Researcher: The target is a bacterial limonene-1,2-epoxide hydrolase, and the binder is a nanobody.

Target sequence: MSNSDVITAFCEAWAERDLDKIMDFFTDDAVYHNIPVDPASVGKEEIRAVIESFTAAPQSIEFKVHHQAESSDGVVMNERTDVFRIGDGAIQLRVMGTFELTDGKISAWRDYFDMQQYMNQLPQQGQSS

Starting nanobody: QVQLQESGGGLEQPGGSLRLSCATSGVISRIFQMGWYRQAPGKQRELVATFFGPRIKVYADFVEGRFTISRDNAKNTVYLQMNGLRPEDTAVYYCHALLRPSEDADAEYYWGQGTQVTVSS

Structure prediction before any mutation:
Amino acid sequence: MSNSDVITAFCEAWAERDLDKIMDFFTDDAVYHNIPVDPASVGKEEIRAVIESFTAAPQSIEFKVHHQAESSDGVVMNERTDVFRIGDGAIQLRVMGTFELTDGKISAWRDYFDMQQYMNQLPQQGQSS
Amino acid sequence: QVQLQESGGGLEQPGGSLRLSCATSGVISRIFQMGWYRQAPGKQRELVATFFGPRIKVYADFVEGRFTISRDNAKNTVYLQMNGLRPEDTAVYYCHALLRPSEDADAEYYWGQGTQVTVSS
Repeated sequence: MSNSDVITAFCEAWAERDLDKIMDFFTDDAVYHNIPVDPASVGKEEIRAVIESFTAAPQSIEFKVHHQAESSDGVVMNERTDVFRIGDGAIQLRVMGTFELTDGKISAWRDYFDMQQYMNQLPQQGQSS
Repeated sequence: QVQLQESGGGLEQPGGSLRLSCATSGVISRIFQMGWYRQAPGKQRELVATFFGPRIKVYADFVEGRFTISRDNAKNTVYLQMNGLRPEDTAVYYCHALLRPSEDADAEYYWGQGTQVTVSS
């Protein structure tokens, strides 16, 4: 199974929203960094907490991969649209991702995106308190 | 149901400071994201700063380090410390909460009534 095939499976696993399955893709000491947001998360405990932050509110998540490539030294990169369906709305986030793998598991994952693009898609209308 | 109440707005001079507060009540256990948006006359509502889950703070680029979001979980209150105020910061500031889904409900968005911040030109 190529590193590219592993990342394709990883992106597809998000549709199930099964945190245990998602976490099985990482090495024990993996580093996950949403580049607009410091600091990075180191190790499965911190990574799980960040993934829970993105999976807690949506009823569905889809990583729509548009392009994916693998470098000669095995680094996988993709361009995707991540779709988060929350209530009656959807947030669409354009992302470039970089994945380093060790023994078929993700050892580093960096996502490049505009966090304001995500946050400004929250509904302008909601329930008044 | 969640109720959000903003306070702390007012009139300031350029370079001045204000501290906004947003108190929450009701079913607060579902609150996942909480923060501040603003709306100037004739403009769309825009992010200022927010907590996003337990570990992440997000600031809009225009904040430029001048504002700090914080919270006091014992008081169920989120704060926005606003320093270095500029006339461009003049807007109504809204508290916002996102509630994660539960067994009986989808994700929900709540907005407060807003508090006016005015920075003299």

Where does the nanobody sit?

Modeller: Against the target's helices around S53 and M119, the neighbouring loops and the C-terminal tail. All the structures and binding effects here are computed, not measured. Numbering runs sequentially along each chain, without an antibody scheme. Every mutation is in the binder, and each mutant is compared with the parent, the best design so far.

Researcher: Is predicted binding better after Y109→L, in CDR3?

Modeller: Not better; unchanged. Tyrosine rests on the target's I86, L122 and P123 and forms a backbone hydrogen bond with Q127. Leucine only grazes L122 and S129, so the ring appears dispensable. The parent stays.

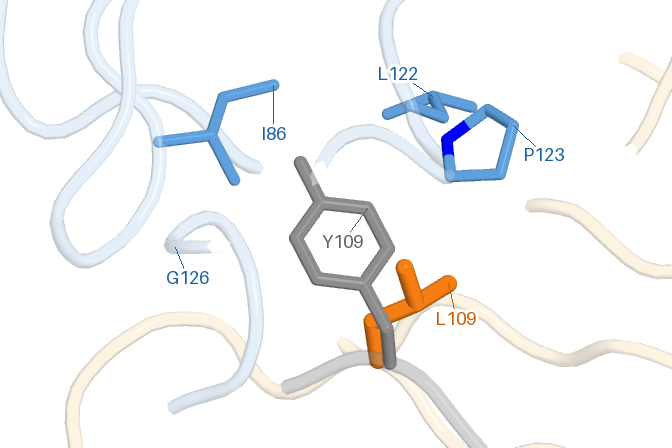
Close-up of Y109→L by the target's I86, L122 and P123, with the old side chain gray, the new one orange and target residues blue. In every panel, a dashed line is a polar contact in that particular model; the text counts only contacts that most of the models share.

Researcher: True or false: with Y109→H, the binder is no longer predicted to bind as well as the parent.

Modeller: False; it should bind about as well. Histidine keeps only the target's L122 as a partner but hydrogen-bonds to its backbone, perhaps offsetting the lost packing. It is not adopted.

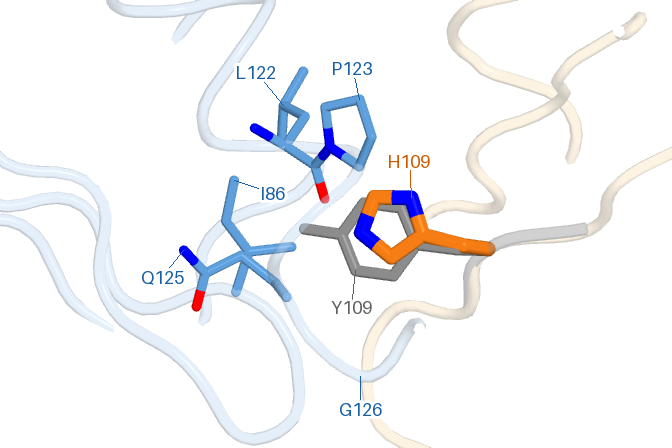
Close-up of Y109→H with the target's I86, L122 and P123.

Researcher: Is the Y109→R mutant expected to keep, gain or lose binding?

Modeller: Likely to lose a great deal. No reliable pose emerges, so there are no new contacts to inspect. Plausibly, the greasy patch of the target's I86, L122 and P123 accepts neutral side chains but not a positive charge.

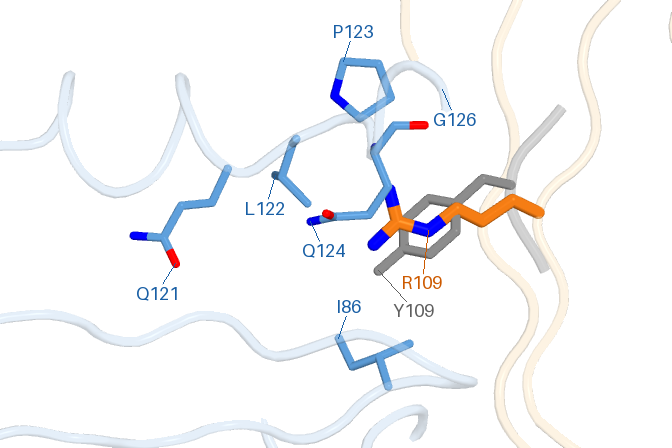
Close-up of Y109→R with the target's I86, L122, P123 and Q124.

Researcher: Does Y109→F bring stronger predicted binding?

Modeller: No; it roughly matches the parent, which stays. Phenylalanine still lies against the target's I86 and L122, and meets Q125 and G126 in place of P123. The tyrosine hydroxyl seems unnecessary.

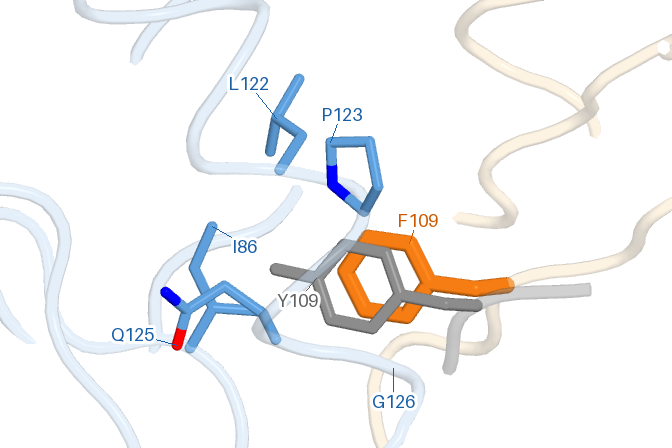
Close-up of Y109→F with the target's I86, L122, Q125 and G126.

Researcher: Does the P101→V mutant, also in CDR3, retain less predicted affinity?

Modeller: No, it holds more, and becomes the parent. Proline touches the target's A57, whereas valine has no lasting contact. Elsewhere, the binder's R30 gains a salt bridge to the target's E52, and its F32 and L98 reach the target's A57 and I86, although some tail hydrogen bonds go. Releasing proline's backbone constraint may let the loops settle better.

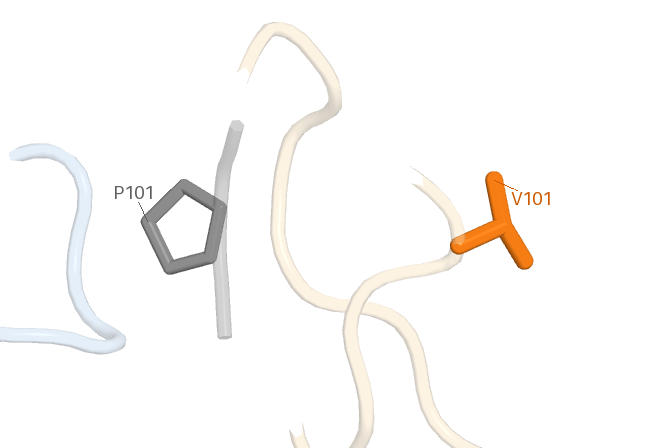
Close-up of P101→V, with the old binder laid onto the new pose and no target residue near enough to draw.

Researcher: Is modelled binding better after R100→G, next door?

Modeller: It is about the same, so arginine stays. Its hydrogen bond to the backbone of the target's A56 disappears, and glycine makes no stable contact. New hydrogen bonds from the binder's F32 and Q33 to the target's S53 may compensate.

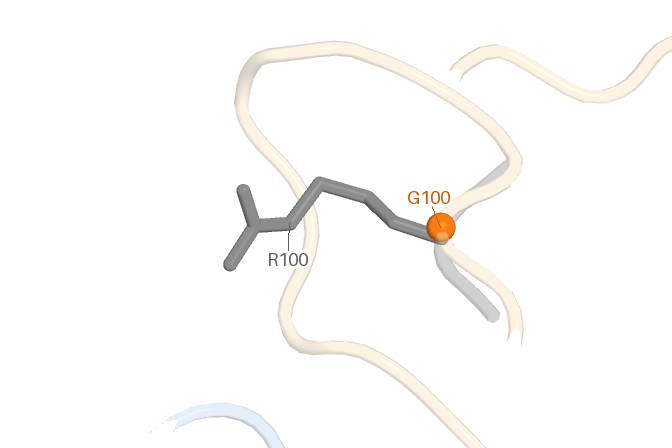
Close-up of R100→G, with the old binder laid onto the new pose and no target residue near enough to draw.

Researcher: True or false: on this parent, Y109→L lowers predicted binding.

Modeller: False; it binds about as well in the prediction. Leucine holds the target's L122 while giving up I86 and P123. A smaller hydrophobe again seems sufficient, but offers no reason to replace tyrosine.

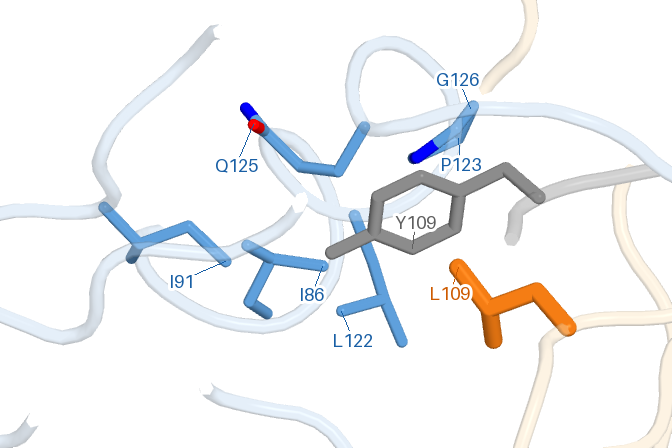
Close-up of Y109→L with the target's I86, I91, L122 and P123.

Researcher: Should H96→L, at the base of CDR3, keep, gain or lose binding?

Modeller: It is likely to gain, and is carried forward. Both side chains merely brush the target's L122, but the pose shifts. The binder's framework Q44 and R45 engage the target's Q116, and R45 also meets M119, while the binder's Y37 loses its hydrogen bond to that methionine. Leucine may suit these nonpolar surroundings better, though its own contacts don't explain the gain.

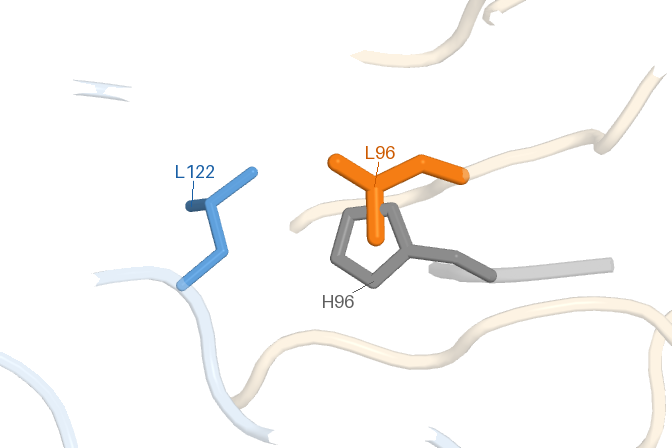
Close-up of H96→L beside the target's L122.

Researcher: Does T50→V, in CDR2, strengthen the computed binding?

Modeller: No, predicted binding weakens. Neither residue holds a steady target contact here, yet the pose moves and the new Q44 and R45 contacts vanish. The threonine hydroxyl might support the binder's own structure, but the cause is uncertain.

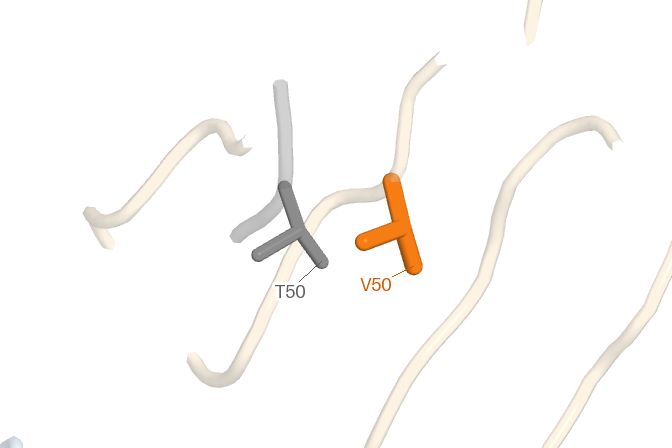
Close-up of T50→V, with no target residue near enough to draw.

Researcher: Does the CDR3 mutant E108→L retain less predicted affinity?

Modeller: Yes, far less. Glutamate only skims the target's G87 and S129, and leucine finds no regular partner. The binder repositions, and its R30 loses the salt bridge to the target's E52. Such light local contacts don't account for the drop; an exposed hydrophobe may disturb the loop.

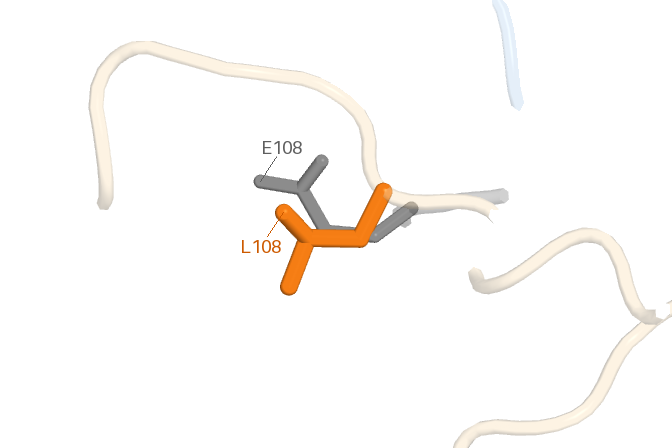
Close-up of E108→L, with the old binder laid onto the new pose and no target residue near enough to draw.

Researcher: Is predicted binding better after G53→N, in CDR2?

Modeller: No, it's worse. Glycine lightly touches the target's S53, and asparagine its A49, while the binder's V58 loses the target's D38. The loop may need glycine's small size or backbone freedom beside this helix.

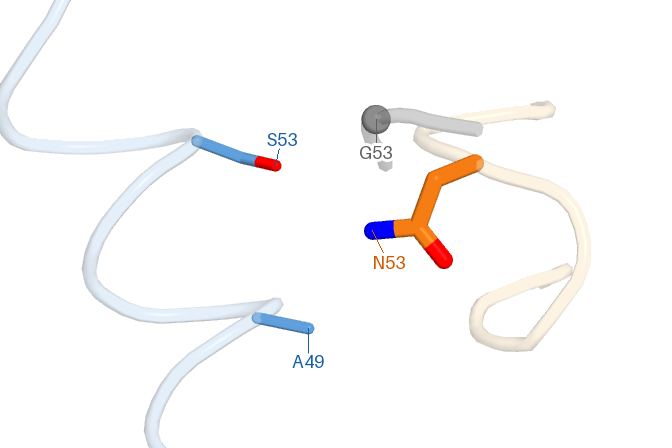
Close-up of G53→N with the target's A49 and S53.

Researcher: True or false: with I56→N, also in CDR2, modelled binding falls below the parent's.

Modeller: False; it is about level. Isoleucine leans on the target's E46, A49 and V50. In a shifted pose, asparagine instead meets V37 and hydrogen-bonds to the backbone of D38 and P39. That looks like an even trade, and isoleucine stays.

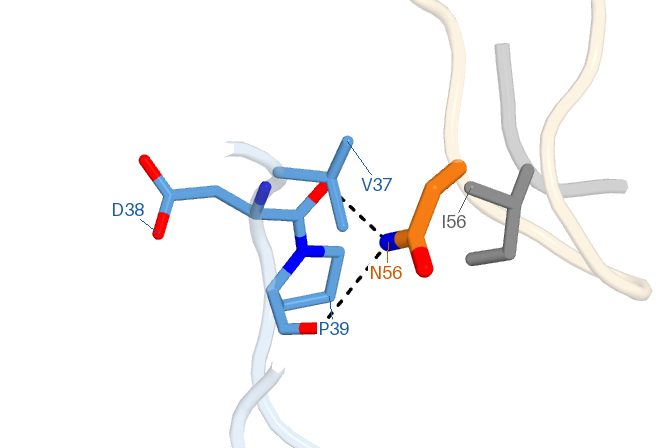
Close-up of I56→N with the target's V37, D38 and P39, the old binder laid onto the new pose.

Researcher: Is R100→L expected to keep, gain or lose binding?

Modeller: Likely to lose. Arginine now hardly reaches the target's A56, leucine has no persistent contact, and the binder's D106 loses a hydrogen bond to the target's Q59. Since glycine is tolerated on an earlier parent, the trouble may be adding a hydrophobe rather than removing the charge.

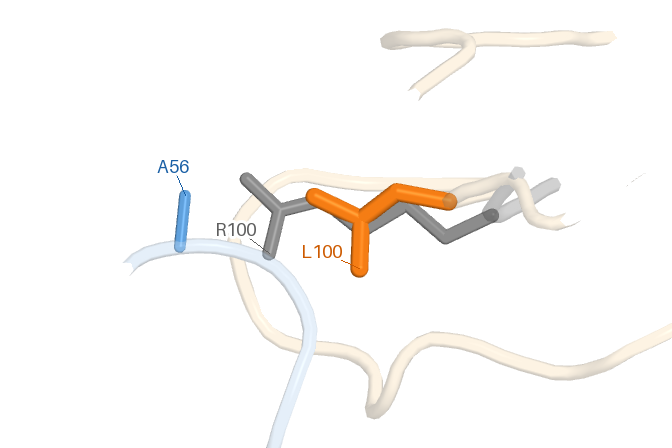
Close-up of R100→L near the target's A56.

Researcher: Does R30→Y, in CDR1, give stronger predicted binding?

Modeller: No; it comes out much like the parent, which stays. The salt bridge to the target's E52 goes, and tyrosine supplies no lasting replacement. That bridge apparently contributes little, as is common for charge pairs exposed to water.

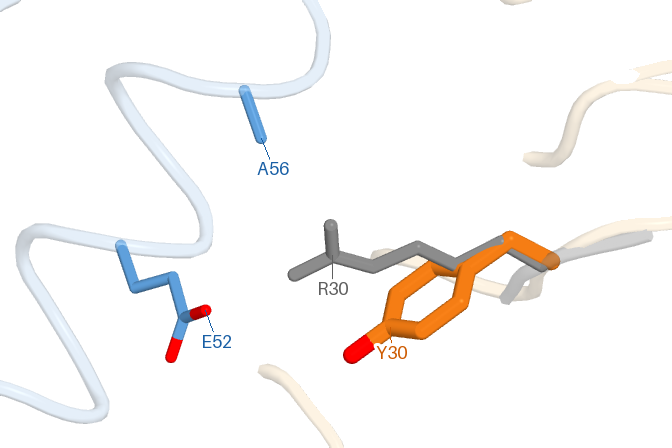
Close-up of R30→Y with the target's E52 and A56.

Researcher: Does the V58→P mutant retain less computed affinity?

Modeller: Yes, it is predicted to retain less. Valine, in CDR2, sits against the target's V37 and D38, while proline scarcely reaches V37. The binder's I56 also loses the target's A49. Proline lacks a backbone NH and may distort this stretch.

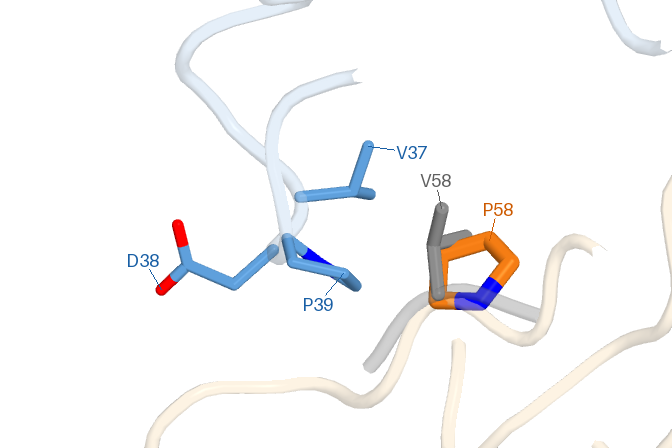
Close-up of V58→P with the target's V37, D38 and P39.

Researcher: Is predicted binding better after F32→Y, in CDR1?

Modeller: Not better; about unchanged. Both rings cover the target's A56 and A57. The pose shifts, exchanging framework contacts at the target's Q116 for a hydrogen bond to the backbone of P123, with no net benefit. Phenylalanine stays.

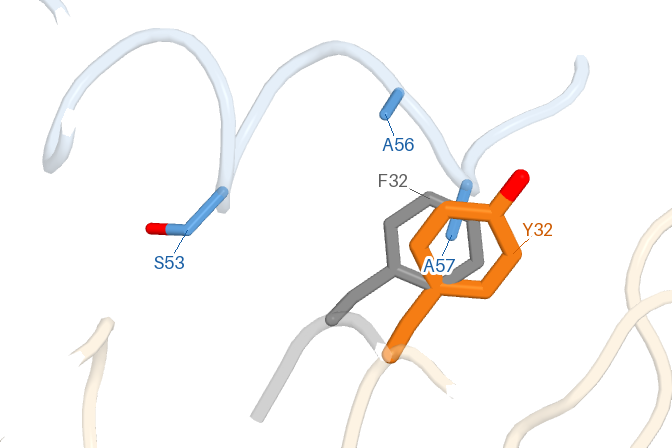
Close-up of F32→Y with the target's S53, A56 and A57.

Researcher: True or false: with I56→F, the binder is no longer expected to bind as well as the parent.

Modeller: False; it is predicted to bind better, and becomes the parent. The side chain leaves the target's E46, A49 and V50 for V37 and D38. As the pose shifts, the binder's Y37 and L47 engage the target's P123 and M119, respectively, and contacts with Q116 are lost. Asparagine reaches the same loop without a gain, so the ring's broad nonpolar face may make the difference.

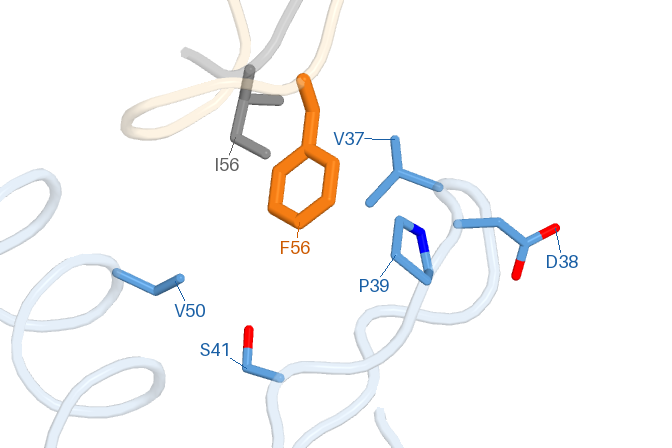
Close-up of I56→F with the target's V37, D38, P39 and V50, the old binder laid onto the new pose.

Researcher: Is F32→I expected to keep, gain or lose binding?

Modeller: Likely to keep it, and the parent stays. Isoleucine covers the target's A56 and A57 as phenylalanine does, and the binder's R100 regains its hydrogen bond to A56. These alanines seem content with either aromatic or aliphatic cover.

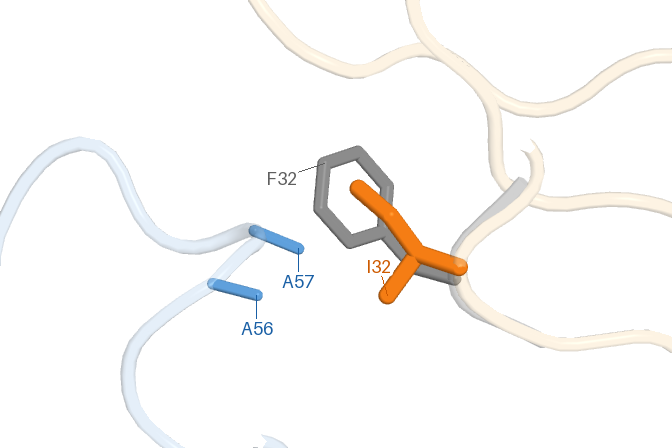
Close-up of F32→I with the target's A56 and A57.

Researcher: Which design is best overall?

Modeller: The one carrying P101→V, H96→L and I56→F. Its predicted binding is far better than the start's, and its interface is modelled with confidence.

Final nanobody: QVQLQESGGGLEQPGGSLRLSCATSGVISRIFQMGWYRQAPGKQRELVATFFGPRFKVYADFVEGRFTISRDNAKNTVYLQMNGLRPEDTAVYYCLALLRVSEDADAEYYWGQGTQVTVSS

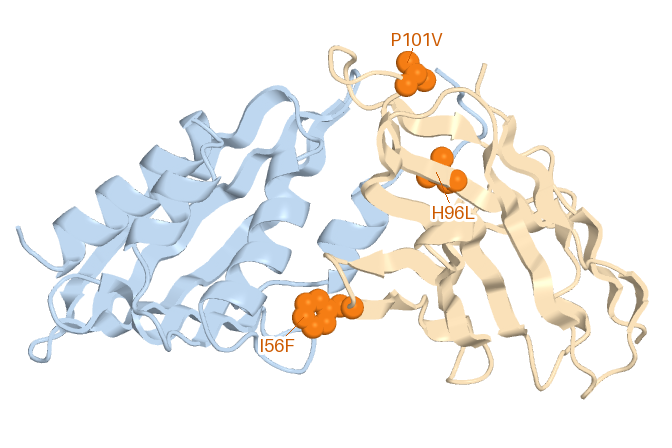
The whole final complex, with the target pale blue, the binder pale orange and the side chains that differ from the start as orange spheres.

Researcher: What does this target want from a binder?

Modeller: The predictions favor mostly nonpolar coverage. The binder's F52, never mutated here, fills a patch including the target's V37, F54, F113, M115 and Y118. Beside it, the binder's F56 covers the target's V37 and D38, and its V58 and L47 flank the target's M119. The binder's Y37, L96, Y109 and W111 gather around the target's P123, with W111 also holding the tail.

Within the binder, they favor an aromatic at 56, leucine at 96 and valine over proline at 101. Position 32 accepts a ring or a branched hydrophobe, position 109 accepts several neutral side chains, and the R30 salt bridge looks optional. They disfavor arginine at 109, proline at 58 and leucine at 100 or especially 108. T50 and G53 are best kept, since even positions with little target contact can change the predicted binding.